Minibinder designs against a DUF1310 family protein from Listeria booriae

Target sequence: MKYKMDQQKLQDDMVKVVKANEHLVEDDLKQDDKYDRIKSVSIEYNSIMKSPMGGLLFQGYVNDDPSLTFNAGFQKYQDEIETSNVAPKEKLDEFL

Starting binder sequence: GLTFSNLATILRVLFLLKQLSDGKISELFVVTADGEEIRVNSFREVYRAYKANGRKLEIRPRN

Modelled complex:
Amino acid sequence: MKYKMDQQKLQDDMVKVVKANEHLVEDDLKQDDKYDRIKSVSIEYNSIMKSPMGGLLFQGYVNDDPSLTFNAGFQKYQDEIETSNVAPKEKLDEFL
Amino acid sequence: GLTFSNLATILRVLFLLKQLSDGKISELFVVTADGEEIRVNSFREVYRAYKANGRKLEIRPRN
Repeated sequence: MKYKMDQQKLQDDMVKVVKANEHLVEDDLKQDDKYDRIKSVSIEYNSIMKSPMGGLLFQGYVNDDPSLTFNAGFQKYQDEIETSNVAPKEKLDEFL
Repeated sequence: GLTFSNLATILRVLFLLKQLSDGKISELFVVTADGEEIRVNSFREVYRAYKANGRKLEIRPRN
């Protein structure tokens, strides 16, 4: 029980970090959204994992459409959180 | 070529960008199908070059 609760605590902590910073993902995506086609961004919180490179990796989708997916990540740089990567998958890329 | 649907590809790009930031490599390029080199300094620039190259990634560090 304690081991399982510790893993849930770790997952909850990662979700808190992603929720607090998900606006950075939207900002990054919108830099290439020249026709303003992105109306909302959703993070798949169950996809959040620790990156071997020392940050967080996760997936999401736009416009409440799980087929319009992207890969994303956060890293800490000089004590601030920033996106390490935002990469639309092919269908999202074609949509934009 | 590599694609960004693959987690290993994302991690390789992140690793090379860190080496660039740490000064372990001087420059990083995306190579087009025509053999031209596009200098890149961020994940977004890598991603844009990848898209412009038909969604194929060939990435080349330079010391």

All structures and outcomes here were computed, and none was confirmed by experiment.

Trial 1. The starting binder, the first template, received glutamine in place of Arg44 and leucine in place of Tyr47, both in helix 2. Arg44 had bonded with the target's Asp28 and Gln31, while Tyr47 had lain against Ala87 and hydrogen-bonded to Asp93 and the Pro88 backbone. After these replacements, the binder showed a loss in predicted affinity. Both new residues only grazed the target, probably being too short and lacking the charge or hydroxyl that had made those bonds.

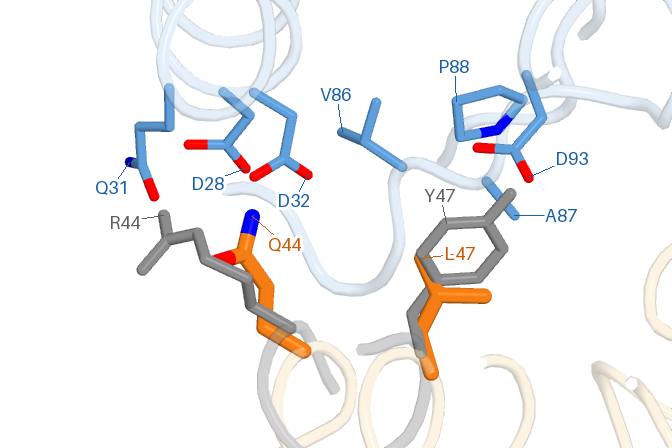
Glutamine at 44 and leucine at 47 near target Asp28, Gln31, Pro88 and Asp93, with old side chains gray, new ones orange and target residues blue. In every panel, a dashed line is a polar contact in that particular model; some don't hold up in repeat predictions, and the text doesn't count them.

Trial 2. Arginine went in place of both Tyr47, which had touched target Ala87, Pro88 and Asp93, and Tyr50, which had no steady contact. This variant was predicted to bind more strongly and became the template. Arg47 formed salt bridges with target Asp28 and Asp32, hydrogen-bonded to the Val86 backbone and rested on Pro88, while Arg50 paired with Asp93. Long, positive side chains appeared to suit this acidic surface, though their separate shares were unknown.

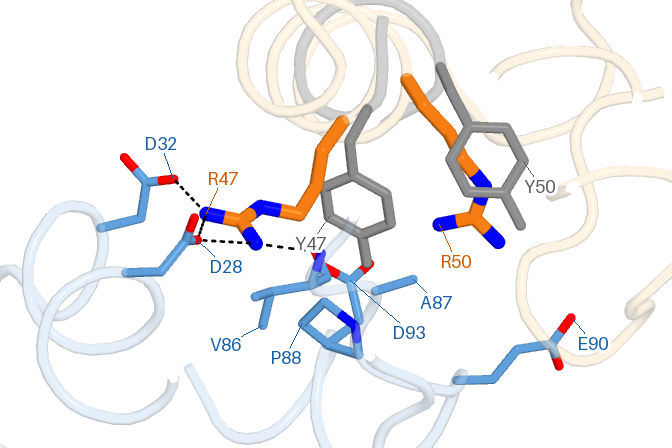
Arginines at 47 and 50 with target Asp28, Asp32, Val86, Pro88 and Asp93.

Trial 3. Tyrosine was put in place of both Leu11, which lay against target Pro52 from helix 1, and Lys51, which bonded from helix 2 to the side chain and backbone of target Asp93. The predicted effect on affinity was strongly detrimental. Tyr11 kept Pro52 and reached target Leu57, but Tyr51 hardly met Asp93. Losing that charge pair was a plausible cause, although the larger residue at 11 could have contributed.

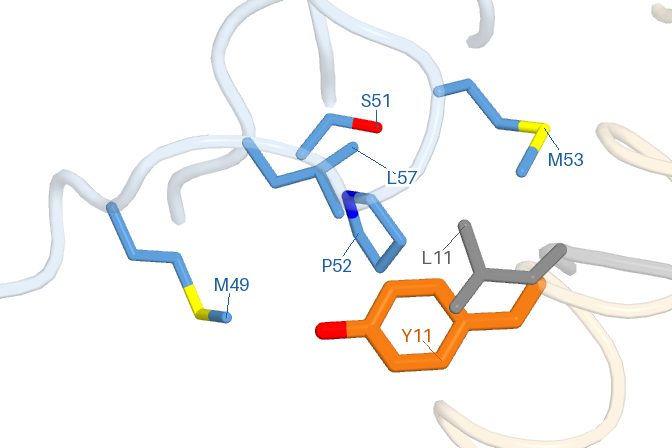
Tyrosine at 11 with target Pro52, Met53 and Leu57.

Trial 4. Methionine in place of Leu14, which sat on target Ser84 and Asn85, and arginine in place of Lys51, the partner of target Asp93: a much worse binder by prediction. Arg51 kept the salt bridge, but Met14 lay on target Gln75 instead. Binder Phe4 also lost its backbone hydrogen bond to target Asn71, and binder Ile10 left Asn85. This suggested poorer seating of helix 1, without showing which replacement was responsible.

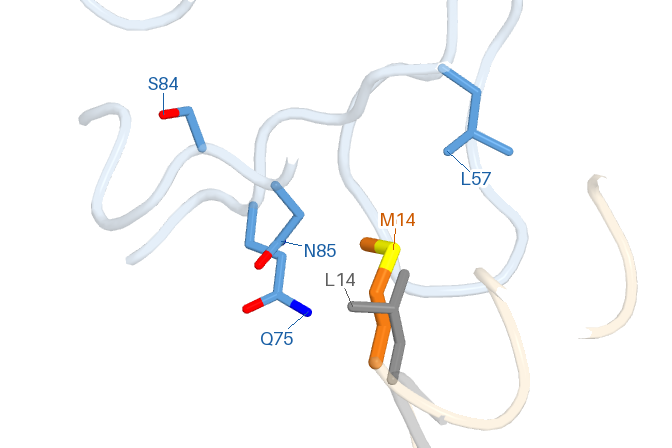
Methionine at 14 with target Leu57, Gln75, Ser84 and Asn85.

Trial 5. Serine went in place of Leu14 and valine in place of Phe43. Between them, the old residues had covered the target strand from Ser84 to Ala87. After the replacements, predicted affinity fell far below the template's. The binder could not be placed with confidence, so no new contacts could be read. Shrinking both hydrophobic side chains probably removed much of the packing on this strand.

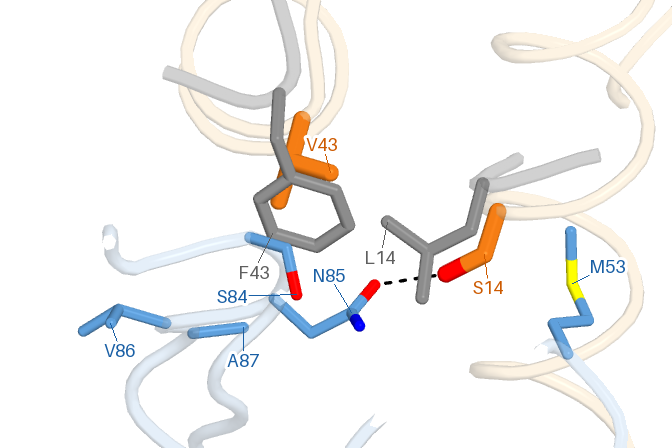
Serine at 14 and valine at 43 with target Met53 and Ser84 through Ala87.

Trial 6. Lysine was put in place of both Phe15, which only brushed target Met53, and Arg44, which bonded with target Asp28 and Gln31. The variant was about level with the template in predicted binding and was not kept. Lys15 lay against Met53, and Lys44 held both of the arginine's partners, adding a hydrogen bond to the Asp28 backbone. Either long, positive residue seemed able to serve at 44.

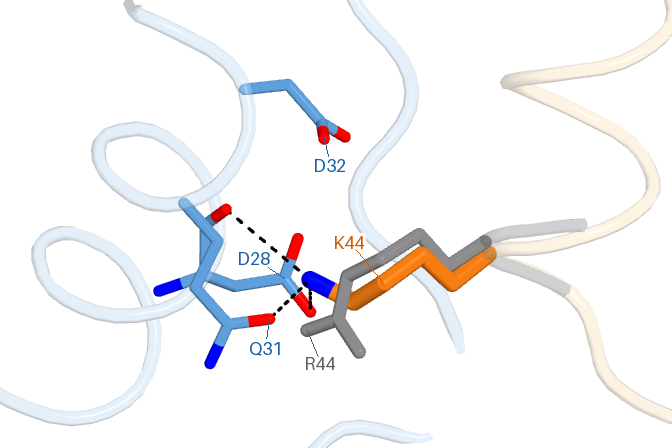
Lysine at 44 with target Asp28, Gln31 and Asp32.

Trial 7. Glutamate went in place of Arg44 and glutamine in place of Arg48, whose salt bridges had been with target Asp28 and Asp32, respectively. The expected effect on affinity was severely detrimental. No reliable binding arrangement emerged. The likely reason was electrostatic, since the pair removed positive charge and set a negative one opposite the target's aspartates.

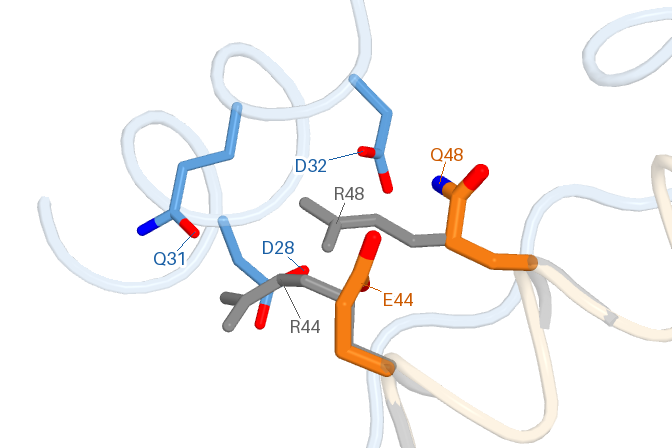
Glutamate at 44 and glutamine at 48, overlaid on the template's pose, with target Asp28, Gln31 and Asp32.

Trial 8. Valine in place of the binder's Leu57 and glutamine in place of its Asn63, both loop residues without steady target contact: a better binder by prediction, and the next template. Neither new residue engaged the target, so the contacts did not explain the gain.

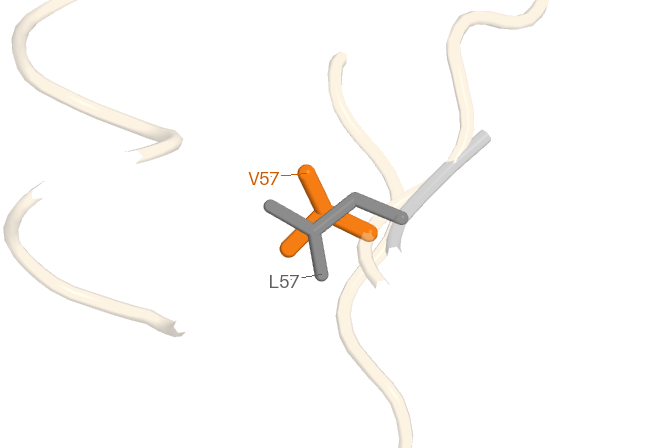
Valine at binder position 57, with no target residue close enough to draw.

Trial 9. Alanine went in place of Leu14, which lay on target Ser84 and Asn85, and valine in place of Arg47, which linked target Asp28 and Asp32 with Val86 and Pro88. After these replacements, the binder showed a large loss in predicted affinity. Its position on the target was left uncertain. Alanine presumably offered too little packing surface and valine could form no salt bridge, but their effects could not be separated.

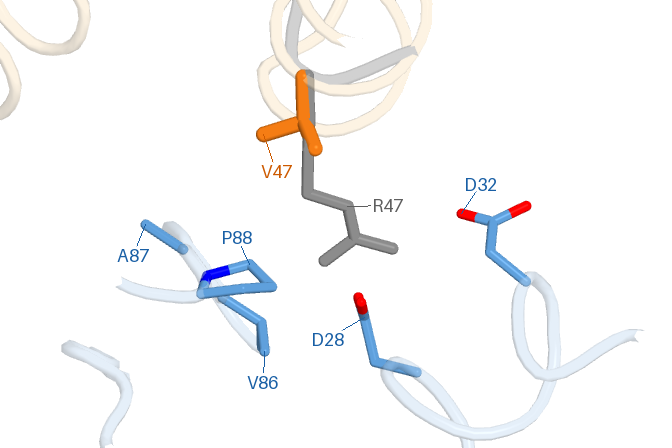
Valine at 47, overlaid on the template's pose, with target Asp28, Asp32, Val86 and Pro88.

Trial 10. Tryptophan was put in place of Phe43, which covered target Asn85 to Ala87, and phenylalanine in place of Arg48, the partner of target Asp32. This variant was modelled as a weaker binder than the template. Trp43 kept the packing and added a hydrogen bond to the Val86 backbone, but Phe48 made no lasting contact and binder Ile10 left Asn85. Although binder Arg44 picked up Asp32, the missing charge at 48 may have outweighed these gains.

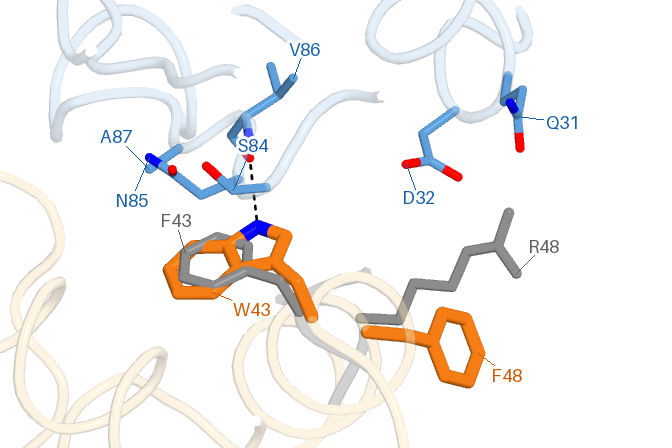
Tryptophan at 43 and phenylalanine at 48 with target Asp32, Asn85, Val86 and Ala87.

Trial 11. In helix 1, methionine went in place of Leu14, which touched target Ser84 and Asn85, and arginine in place of Ser21, which had no steady partner. The predicted effect on affinity was beneficial, and both were carried into the template. Met14 kept the leucine's contacts and extended to target Met53 and Leu57, while Arg21 lay on target Tyr77 and formed a salt bridge with Glu82. The wider footprint probably helped, but methionine had also featured in the loss in trial 4 and could not take the credit alone.

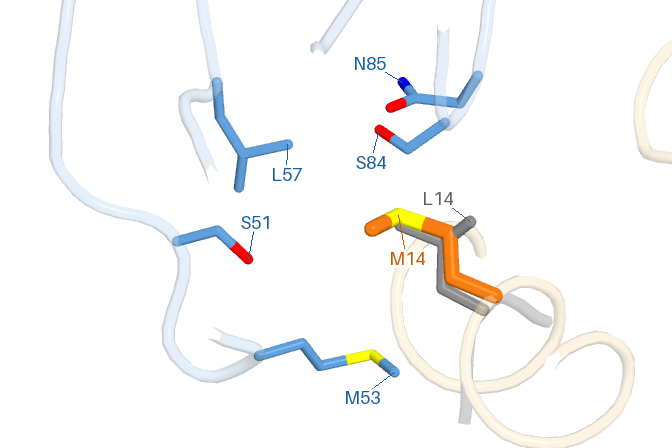
Methionine at 14 with target Met53, Leu57, Ser84 and Asn85.

Trial 12. Tyrosine in place of Phe15, which rested on target Met53, and arginine in place of Lys51, which held target Asp93: a far worse binder in the prediction. Tyr15 stayed on Met53, and Arg51 kept the salt bridge while reaching target Leu96. Elsewhere, binder Ile10 left Asn85, Met14 touched Gln75 and Arg48 no longer lay against Asp32. These shifts, rather than the local contacts, may have accounted for the loss.

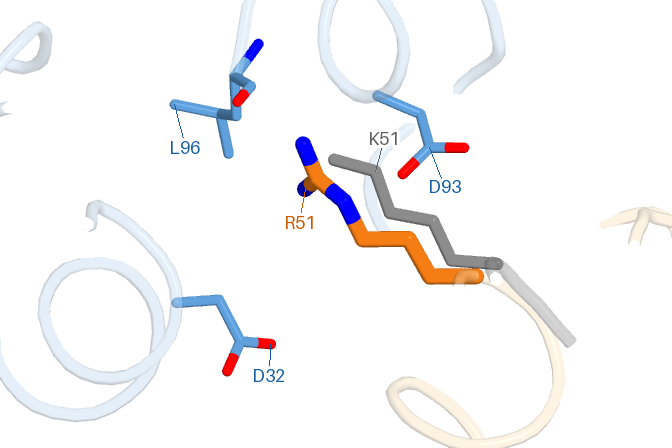
Arginine at 51 with target Asp32, Asp93 and Leu96.

Trial 13. Glutamine went in place of Gly1, which had no regular contact, and lysine in place of Arg55, a loop residue that lay against target Glu90 and paired with its charge. After these replacements, predicted affinity was on a par with the template's, and neither was kept. Gln1 remained free, and Lys55 preserved the salt bridge without the packing, suggesting that charge mattered most there.

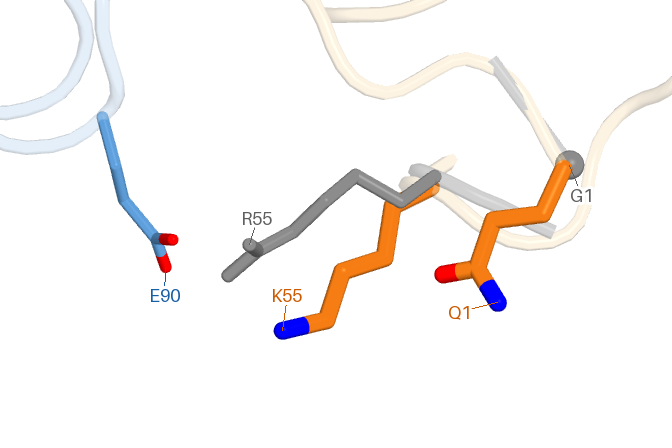
Glutamine at 1 and lysine at 55, shown with target Glu90.

Trial 14. Histidine was put in place of Arg21, which engaged target Tyr77 and Glu82, and arginine in place of Lys51, which bonded with target Asp93. The variant was predicted to bind much more weakly. His21 lost both partners, and Arg51 touched Asp93 and Leu96 without a salt bridge. The binder shifted, pulling its Phe4 off target Asn71 and Ala87 and its Ile10 off Asn85. Histidine, shorter and mostly uncharged, probably could not anchor this end of helix 1.

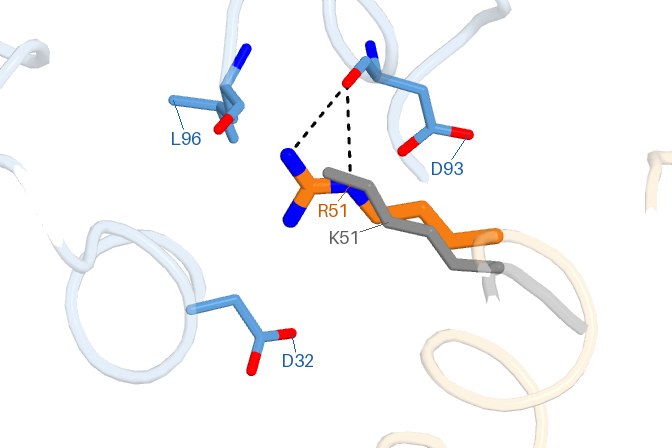
Arginine at 51 beside target Asp93 and Leu96.

Trial 15. Glutamate went in place of Ala33, a loop residue with no steady contact, and arginine in place of Lys51, the partner of target Asp93. Essentially no effect on affinity was expected, and the template stayed. Glu33 did not engage the target, while Arg51 kept the bonds to Asp93 and added target Leu96. Arginine at 51 thus seemed tolerable in this setting, so the losses in trials 4, 12 and 14 may have depended on the accompanying helix 1 replacements.

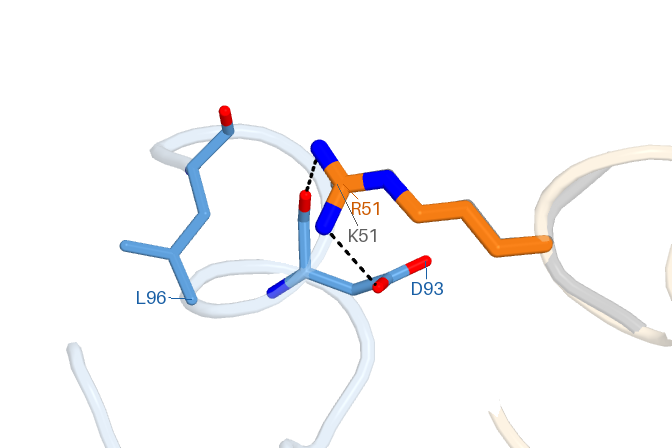
Arginine at 51 with target Asp93 and Leu96.

Trial 16. Serine in place of Arg44, which met target Asp28 and Gln31, and tyrosine in place of Arg48, which met target Asp32: a much worse binder as computed. Ser44 made only glancing contact with the old partners, as did Tyr48 with target Asp32 and Lys34. As in trial 7, losing the salt bridges from both positions was the likely cause.

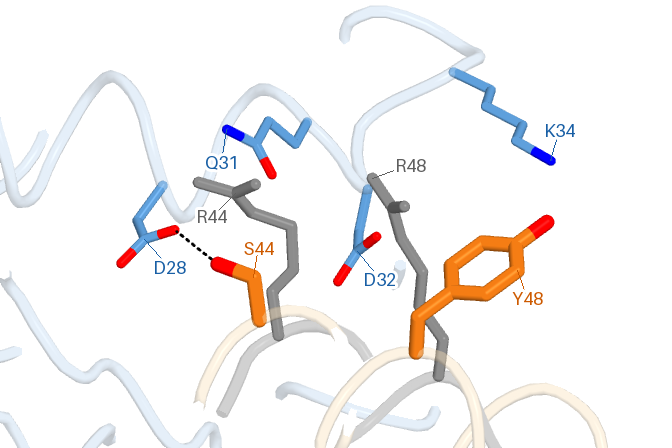
Serine at 44 and tyrosine at 48 with target Asp28, Gln31, Asp32 and Lys34.

Trial 17. Lysine went in place of Arg48, which lay against target Asp32 in a salt bridge, and alanine in place of Pro61, a strand residue without steady contact. After these replacements, the binder showed a steep loss in predicted affinity. Lys48 scarcely reached Asp32 and Ala61 stayed free, while binder Phe4 lost target Asn71 and Ala87, and binder Ile10 lost Asn85. Position 48 may have needed arginine's reach as well as its charge, though removing the proline could also have disturbed the fold.

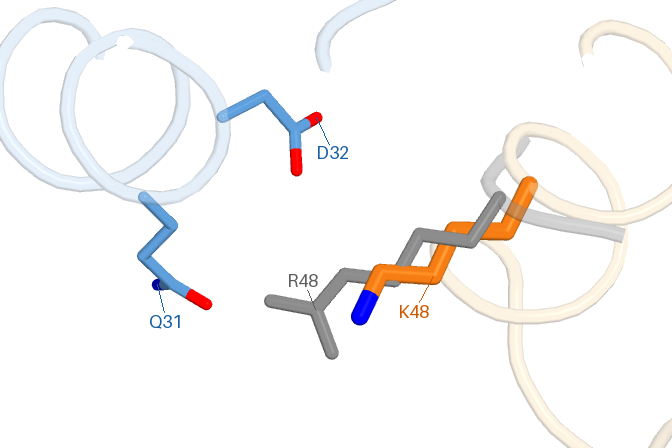
Lysine at 48 with target Gln31 and Asp32.

The best design was the template from trial 11, carrying Met14, Arg21, Arg47, Arg50, Val57 and Gln63. It had a confidently modelled interface and was predicted to bind far better than the starting binder.

Final binder sequence: GLTFSNLATILRVMFLLKQLRDGKISELFVVTADGEEIRVNSFREVRRARKANGRKVEIRPRQ

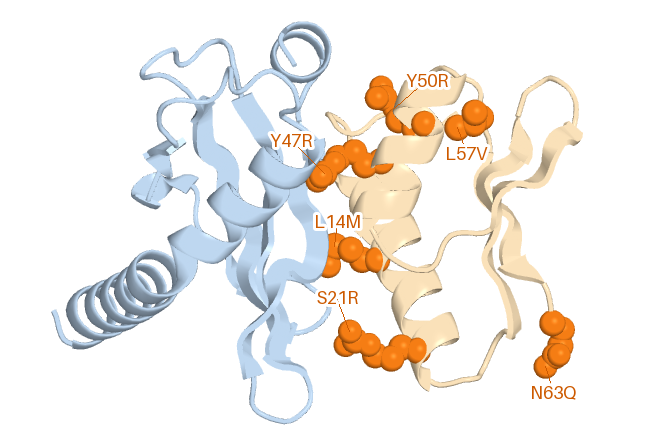
The final complex, with the target pale blue, the binder pale orange and side chains that differ from the start as orange spheres.

Overall, the predictions favored long, positive side chains against the target's acidic residues: binder arginines at 44, 47 and 48 for Asp28 and Asp32, Arg50 and Lys51 for Asp93, Arg55 for Glu90, and Arg21 for Glu82. Lysine appeared acceptable at 44 and 55, whereas every variant that gave up Arg48 fared worse. They also favored sizeable hydrophobic residues over the target's Ser84 to Ala87 strand and nearby Met53 and Leu57, supplied by binder Ile10, Met14 and Phe43, with binder Phe4 bonded through its backbone to target Asn71.

The changes to avoid were small side chains at 14 and 43, neutral or acidic ones at the charged positions, and anything that drew binder Ile10 off target Asn85. Because replacements were always tried in pairs, these preferences remained inferences.